# Nanobody variants against a Massilia PEP-CTERM protein

Target, a PEP-CTERM protein-sorting domain-containing protein from Massilia: MRTQYPLSLKPLCLAVLLCAAGAARADIHVYTNAADFMSAVSAPGIDTYDDLRVQQYGDTLLRNAGSYDYQAYSYGALWGAGGPGDYWLSNNTQADTIVFSNFSGGVSAFGGQFFASDIAGQFLPSGSLTLTASDGDTLSYALDGATETSFLGFVSTSALESVTLQANGSYWPTANNVMLAVPEPATYGMLLAGLGLFGLAARRRR

Starting binder, a 113-residue nanobody (VHH): DVQLQASGGGSVQAGGSLRLSCVASQNIDSFPQIGWYRQVPGSQRERVALIIGDVTYSAGSVEGRFTISRDNAKNSIYLQMNNLKPEDSAVYYCRAASDYSYWGQGTQVTVSS

Here is the predicted structure of the unmutated complex.
């Protein structure tokens, strides 16, 4: 006889759609503690910027954090900051952003230490900075009262596209010890195993 | 205000080991960043090892040979240096950082062929 599919969605179909929509919106998590960030990721790489000096580097630097590649960009130019034993990444113009992008394939996590510096490239206490992470959706976080070791990290459920850094006052945005990482393999494997078990159970009941 | 006292340097032949110590005047478990640095005369200071939170890092030139650690109960930071090479000869400085950075006075390491 004729197959008639209902035009109205059942409550079950609506619940599935809402769950999918909800999952898509909650995909970047913020960490303010380095140990917690490192526990959520695998194979972290660090860029210490110790090869930099207090000088101009043009608007673009191609960088590494361990085995991961990335790009740093600032419209008015990048600058090195800090001093012997601990150099940092900063820029030329206070109001410009520093953009971290072009991450190696599979990078889903970005972290580091962020703070303010003065015109001589030296640490300014209690700076306020805004970081914005993007994986297709965006998340902004204001890091207030920054210290030389203030940590911030972002972990996405997918690949990160970019992170931007902007100073919220009359000082320069400054980054140190930038960290890139990939998803925790054991967690990812456990998720796939769980989905497979669920699929097998569903088949047996039907 | 934090004072750091570095010690444990000395002379050793290549392939030998040394353990550097750095004692802080205050409790160090509130310090998010701990490190060891070295400087050869005529060169700039370089970072050798780092702890951020509970995660450690070593520079590529010393990876697998040097291990940084901390003992919060003793307010101490350590650098275990194994398989030492002549190019490891330098003054070694400990660092502890929170709002500001505090540096030890340094300890000389000399590795002879």
């Amino acid at each position: 006889m004729r197959t008639q599919y209902p035009l109205s969605l059942k409550p079950l179909c609506l619940a599935v759609l809402l769950c999918a929509a909800g999952a898509a919106r909650a995909d970047i998590h913020v960490y303010t503690n380095a140990a917690d960030f490192m526990s959520a990721v695998s194979a972290p790489g660090i860029d210490t910027y110790d090869d930099l000096r207090v000088q101009q580097y043009g608007d673009t630097l191609l960088r590494n954090a361990g085995s991961y590649d990335y790009q740093a960009y600032s419209y008015g130019a990048l600058w090195g900051a800090g001093g012997p034993g601990d150099y940092w990444l900063s820029n030329n113009t206070q109001a410009d952003t520093i953009v971290f992008s072009n991450f190696s394939g599979g990078v889903s996590a970005f972290g580091g230490q962020f703070f303010a510096s003065d015109i001589a490239g030296q640490f300014l206490p209690s700076g306020s900075l805004t970081l914005t992470a993007s994986d297709g959706d965006t998340l902004s976080y204001a890091l207030d009262g920054a210290t030389e070791t203030s940590f911030l990290g972002f972990v996405s459920t997918s690949a990160l596209e970019s992170v931007t850094l902007q100073a919220n006052g009359s000082y320069w945005p400054t980054a140190n010890n930038v960290m890139l990482a990939v998803p925790e393999p054991a967690t990812y494997g456990m998720l796939l195993a769980g989905l497979g078990l669920f699929g097998l159970a569903a088949r047996r009941r039907r | 205000d934090v004072q750091l006292q570095a010690s444990g340097g000395g002379s050793v032949q290549a392939g030998g080991s040394l353990r550097l110590s750095c004692v802080a005047s205050q409790n160090i478990d509130s310090f998010p960043q701990i490190g060891w640095y070295r400087q050869v005369p005529g060169s700039q200071r370089e970072r050798v090892a780092l702890i951020i939170g509970d995660v450690t890092y070593s520079a590529g030139s010393v990876e697998g040979r040097f291990t940084i650690s901390r003992d919060n109960a003793k307010n101490s930071i350590y650098l275990q240096m194994n398989n030492l090479k002549p190019e490891d000869s330098a003054v070694y400085y400990c660092r502890a950082a929170s709002d500001y950075s505090y540096w030890g006075q340094g300890t000389q390491v000399t590795v002879s062929s």

The target site combined helix residues (Ala34, Ala35, Met38), strand residues (including Ile46, Gln113 and Met179) and loops bearing the acids Asp50, Asp86 and Glu148. The nanobody met it with all three CDR loops and part of its framework. Numbering is sequential along each chain, with no antibody scheme applied.

All structures and binding effects were computed, and none was measured. Each variant was compared with the parent, the best design up to that point.

## 1. p.Ile52Ser

Binder Ile52, in CDR2, packed against target Asn177 and Met179. Under p.Ile52Ser, predicted binding was far worse, and the change was dropped. No reliable complex emerged. The small, polar serine probably could not fill the space beside the methionine.

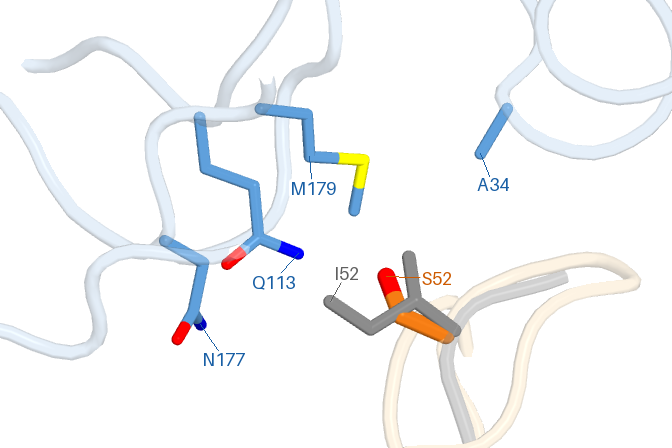
The p.Ile52Ser variant on the parent's pose near target Asn177 and Met179, with the old side chain gray, the new one orange and target residues blue. Dashes in these pictures mark polar contacts in a single prediction; only those that persist from model to model count as bonds in the text.

## 2. p.Ser101Thr

Binder Ser101, in CDR3, hydrogen-bonded to target Glu148. For the p.Ser101Thr variant, predicted binding deteriorated, so serine stayed. The binder's placement became uncertain. Threonine retains a hydroxyl, but its extra methyl may have hindered that group's approach to the acid.

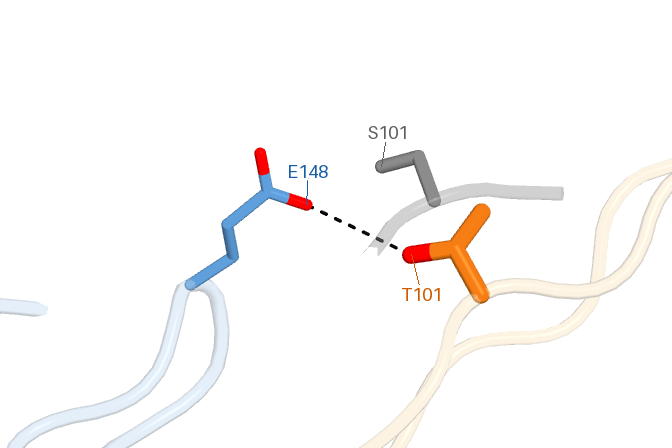
The p.Ser101Thr change beside target Glu148.

## 3. p.Arg95Tyr

Binder Arg95, in CDR3, formed salt bridges with target Asp86 and Glu148. For modelled binding, p.Arg95Tyr was highly detrimental and was discarded. The variant had no dependable pose. A neutral tyrosine cannot balance neighbouring acids, which likely explained the loss.

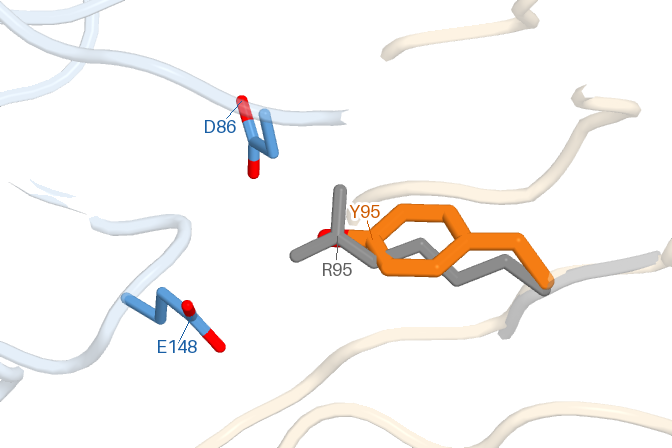
The p.Arg95Tyr variant overlaid on the parent's pose, with target Asp86 and Glu148.

## 4. p.Asp99Phe

Binder Asp99, in CDR3, rested against target Thr147. Bearing p.Asp99Phe, the binder was predicted to bind much less strongly, and the parent stood. No trustworthy pose was obtained. A hydrophobic ring may have been a poor substitute for a charged, readily hydrated group at this spot.

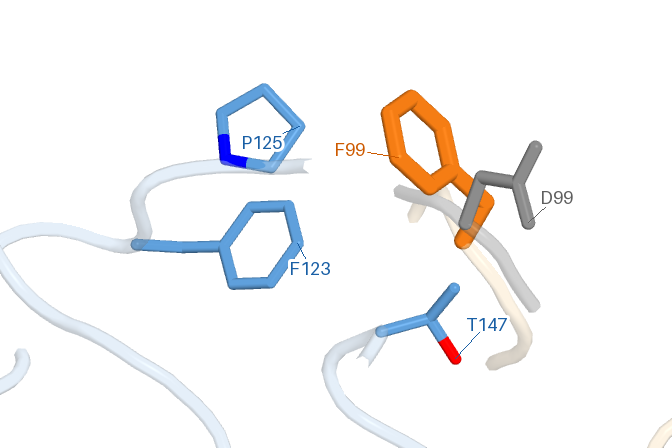
The p.Asp99Phe change near target Phe123, Pro125 and Thr147.

## 5. p.Gln33His

Binder Gln33, in CDR1, hydrogen-bonded to target Gln113 and packed on target Thr149. Under p.Gln33His, computed binding was much worse, so glutamine was retained. The complex could not be modelled with confidence. Histidine can form hydrogen bonds, but its rigid ring perhaps lacked the reach and geometry of the flexible amide.

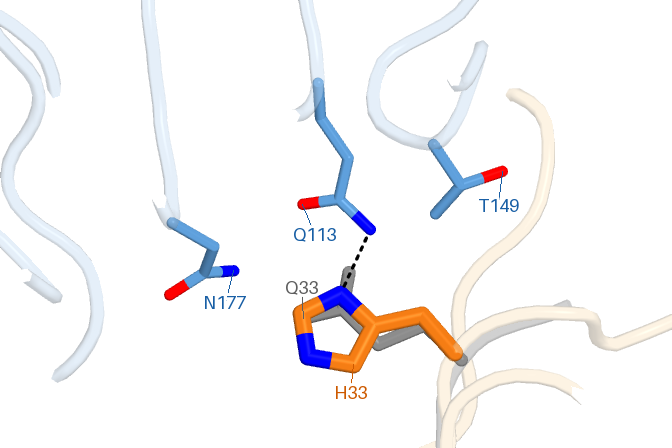
The p.Gln33His change with target Gln113, Thr149 and Asn177.

## 6. p.Asp99Glu

This change lengthened binder Asp99, the CDR3 acid lying against target Thr147. For the p.Asp99Glu variant, predicted binding persisted essentially unchanged, and the parent was kept.

Glu99 still packed on Thr147. Elsewhere, binder Val55 reached target Pro44, while binder Arg45 lost its packing on target Pro84. The position seemed to tolerate extra length when the charge was preserved.

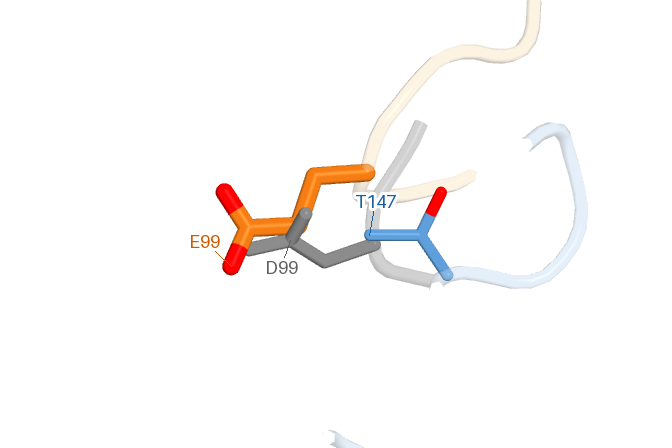
The p.Asp99Glu change beside target Thr147.

## 7. p.Asp99Leu

Leucine replaced the same binder aspartate next to target Thr147. For predicted binding, p.Asp99Leu was severely detrimental and was not adopted. No convincing pose remained. Leucine is branched much like aspartate, so the three variants here together suggested that charge or polarity mattered more than shape.

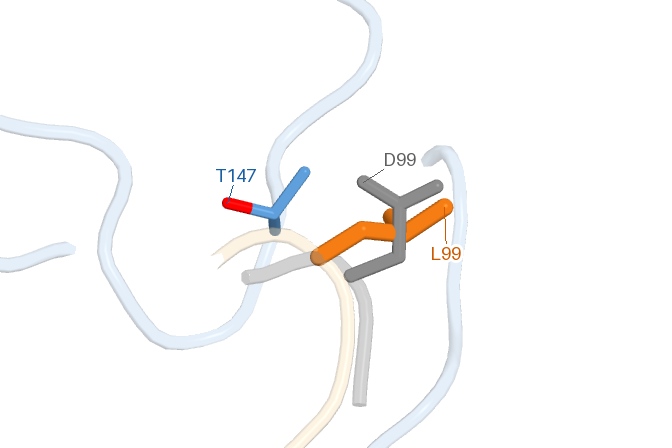
The p.Asp99Leu change beside target Thr147.

## 8. p.Tyr57Lys

Binder Tyr57, in CDR2, lay against target Ile46 and Thr48. Bearing p.Tyr57Lys, the binder was expected to bind less strongly, and tyrosine stayed.

Lys57 packed on Thr48 and hydrogen-bonded to the backbone of Ile46, while binder Val55 gained packing on target Pro44 and Ile46. However, binder Arg45 left target Pro84, and binder Ser101 lost its bond to target Glu148. These distant losses, or the cost of placing a charge beside Ile46, may have outweighed the gains.

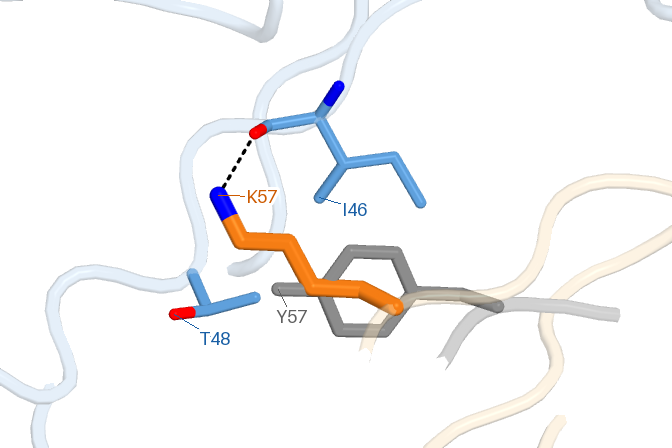
The p.Tyr57Lys change with target Ile46 and Thr48.

## 9. p.Val55Pro

Binder Val55, in CDR2, packed on Met38 of a target helix. Under p.Val55Pro, modelled binding was far worse, and the change was set aside. The pose was unreliable. Proline restricts the backbone and removes its amide hydrogen, which could have distorted CDR2.

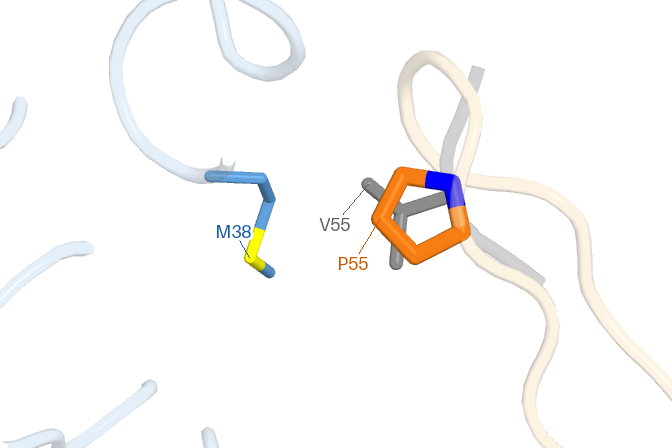
The p.Val55Pro change beside target Met38.

## 10. p.Pro32Gly

Binder Pro32, in CDR1, packed against target Thr149. For the p.Pro32Gly variant, predicted binding improved, and this became the parent.

Gly32 gave up that packing and formed a backbone hydrogen bond to target Gln113, while binder Arg45 lost its packing on target Pro84. Removing the proline ring probably freed the main chain to meet a polar partner.

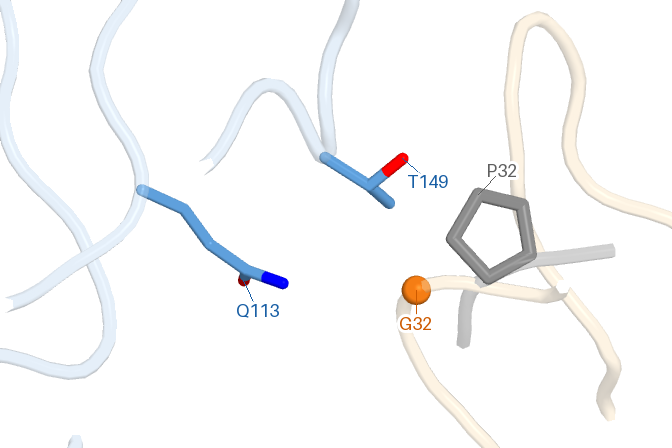
The p.Pro32Gly change with target Gln113 and Thr149.

## 11. p.Ile52Val

This change trimmed one carbon from binder Ile52, which contacted target Asn177 and Met179. For computed binding, p.Ile52Val was strongly detrimental, so isoleucine remained. The variant could not be placed reliably. Hydrophobicity alone appeared insufficient, and the full length of isoleucine was probably needed.

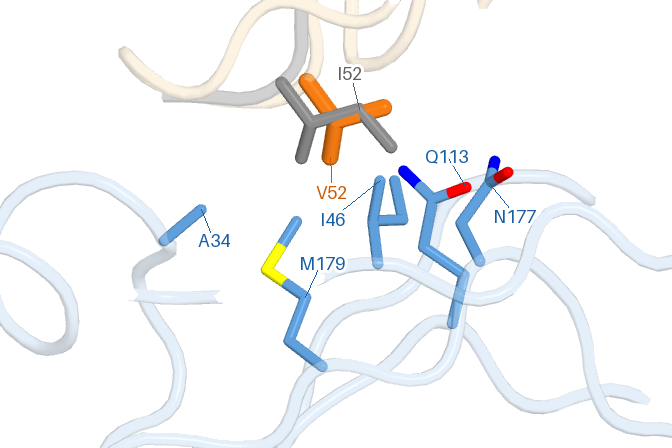
The p.Ile52Val change among target Ala34, Ile46, Gln113, Asn177 and Met179.

## 12. p.Ile52Lys

Lysine replaced binder Ile52 at its contact with target Asn177 and Met179. Bearing p.Ile52Lys, the binder was predicted to bind far less strongly, and the parent was unchanged. No credible pose resulted. Lysine offered length but may have buried a charge. With serine and valine, it pointed to a close, nonpolar fit.

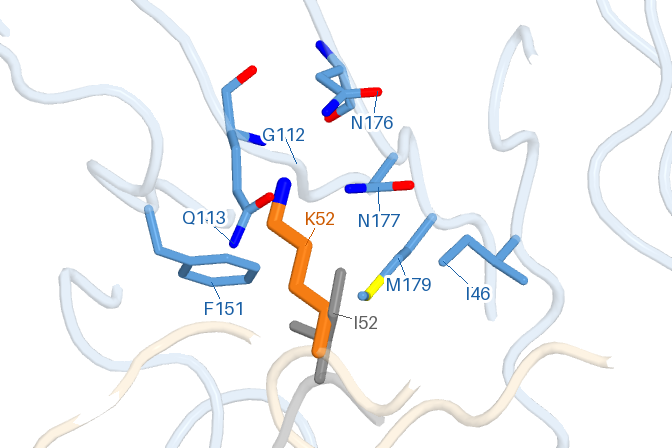
The p.Ile52Lys variant laid onto the parent's pose, near target Ile46, Gln113, Asn177 and Met179.

## 13. p.Leu50Asn

Binder Leu50, in CDR2, only grazed target Ile46, Thr48 and Asn177. Under p.Leu50Asn, predicted binding was better, and the change was carried forward.

Asn50 made no consistent target contact. New packing appeared between binder Arg47 and target Thr48, binder Arg95 and target Asp86, and binder Tyr100 and target Phe123. Binder Gln33 lost its contacts with target Gln113 and Thr149. The benefit was presumably indirect, perhaps because neighbouring side chains settled differently.

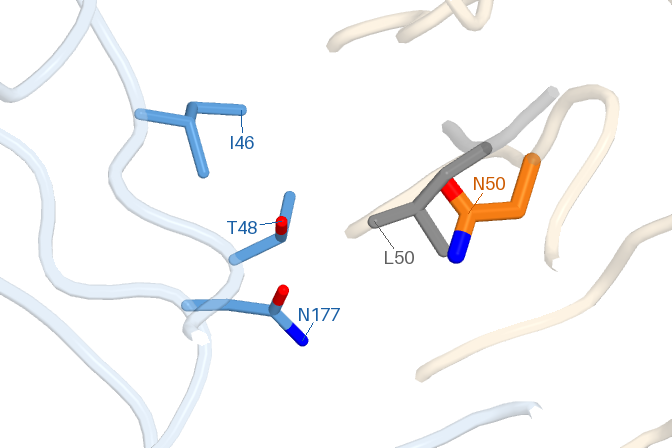
The p.Leu50Asn change near target Ile46, Thr48 and Asn177.

## 14. p.Val55Phe

Phenylalanine replaced binder Val55, which rested on target Met38. For the p.Val55Phe variant, modelled binding improved greatly, making it the new parent.

Phe55 packed on target Met38, Pro44, Ile46 and Met179. Binder Gln33 recovered its hydrogen bond to target Gln113, and binder Tyr57 picked up packing on Ile46. The broad ring likely covered a hydrophobic patch that valine had only partly reached.

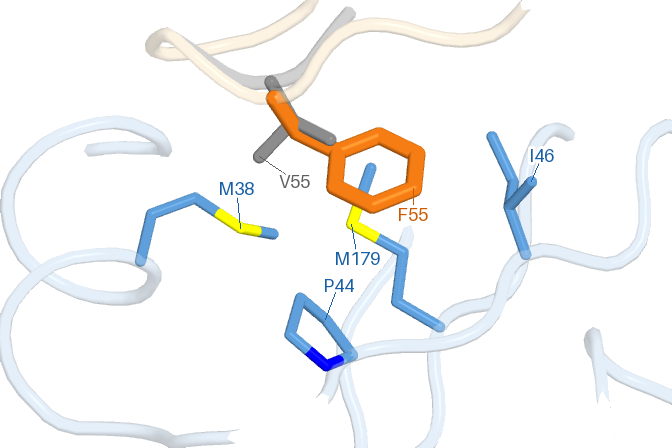
The p.Val55Phe change among target Met38, Pro44, Ile46 and Met179.

## 15. p.Ser101Glu

In this parent, binder Ser101 hydrogen-bonded to target Glu148 through both backbone and side chain. For predicted binding, p.Ser101Glu was detrimental and was dropped. Glu101 put a negative charge close to Glu148, so repulsion probably replaced the favorable bonds.

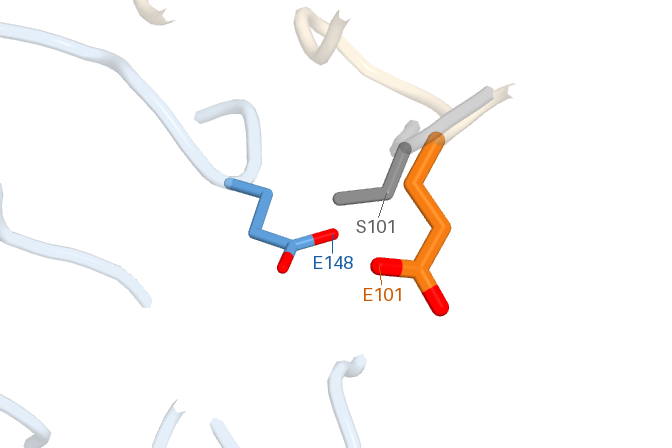
The p.Ser101Glu change beside target Glu148.

## 16. p.Phe55Ile

Binder Phe55 spanned target Met38, Pro44, Ile46 and Met179. Bearing p.Phe55Ile, the binder was expected to bind much less strongly, so phenylalanine was kept.

Ile55 held on to the methionines but missed Pro44 and Ile46. Like valine, it seemed too compact to cover the whole patch.

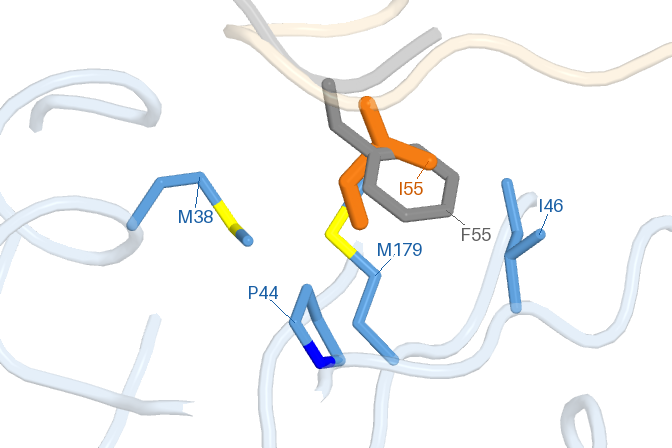
The p.Phe55Ile change among target Met38, Pro44, Ile46 and Met179.

## 17. p.Tyr57Ser

Binder Tyr57 packed on target Ile46 and Thr48 in the current parent. Under p.Tyr57Ser, predicted binding was about the same, and the change was not taken up.

Ser57 merely brushed those residues. Binder Gln33 lost its bond to target Gln113, and binder Arg47 lost its salt bridge to target Asp86 and its bond to target Asn177. The contacts did not explain why these losses cost so little. The ring appeared dispensable in this background, hinting that lysine's earlier penalty came from lysine itself.

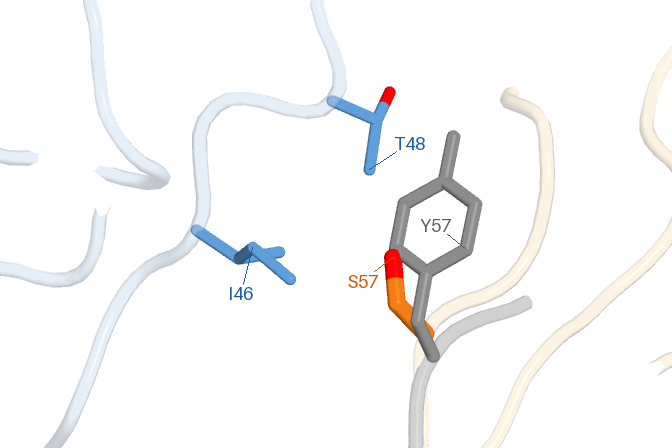
The p.Tyr57Ser change with target Ile46 and Thr48.

## 18. p.Gly53Lys

Binder Gly53, in CDR2, made only glancing contact with target Ala34 and Ala35. For the p.Gly53Lys variant, computed binding deteriorated sharply, and glycine stayed. No well-defined pose was found. There may have been no room for a long side chain against the helix, or the loop may have needed glycine's flexibility.

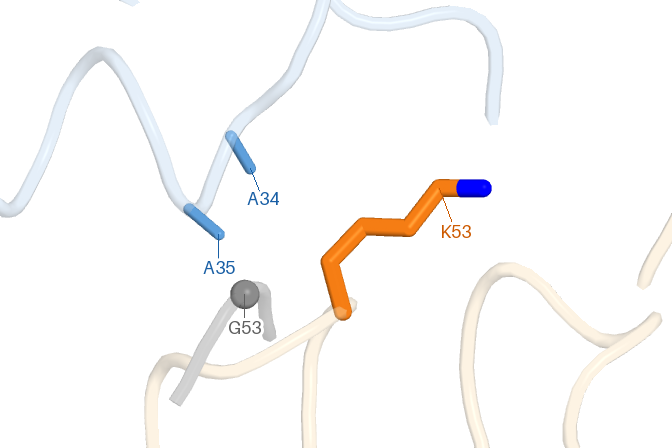
The p.Gly53Lys change near target Ala34 and Ala35.

## The best design and what the target favored

The best design was variant 14, carrying p.Pro32Gly, p.Leu50Asn and p.Val55Phe. Its modelled interface was confident, and its predicted binding was far better than that of the starting nanobody.

Final sequence: DVQLQASGGGSVQAGGSLRLSCVASQNIDSFGQIGWYRQVPGSQRERVANIIGDFTYSAGSVEGRFTISRDNAKNSIYLQMNNLKPEDSAVYYCRAASDYSYWGQGTQVTVSS

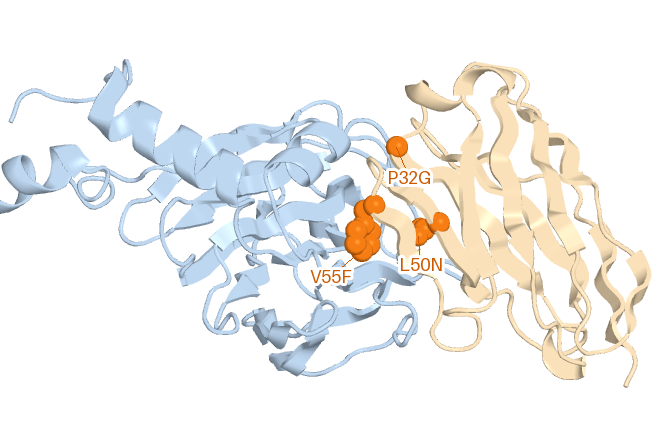
The final complex, with the target pale blue, the binder pale orange and the side chains that differ from the start as orange spheres.

The predictions favored a well-fitted hydrophobic CDR2: a broad aromatic ring at binder position 55 over target Met38, Pro44, Ile46 and Met179, isoleucine at 52, and glycine at 53. Asparagine was preferred to leucine at 50, while 57 tolerated tyrosine or serine. In CDR1, they favored Gly32 and Gln33, both bonded to target Gln113.

The target's acidic loops were best met by binder Arg95, bridging target Asp86 and Glu148, and by the small hydroxyl of binder Ser101. Binder position 99 accepted either acid. Framework Arg47 also paired with target Asp50 and Asp86, though it was never varied.

The predictions argued against shrinking or charging binder position 52, proline or compact aliphatic residues at 55, lysine at 53 or 57, histidine at 33, losing the positive charge at 95, hydrophobic residues at 99, and added bulk or negative charge at 101.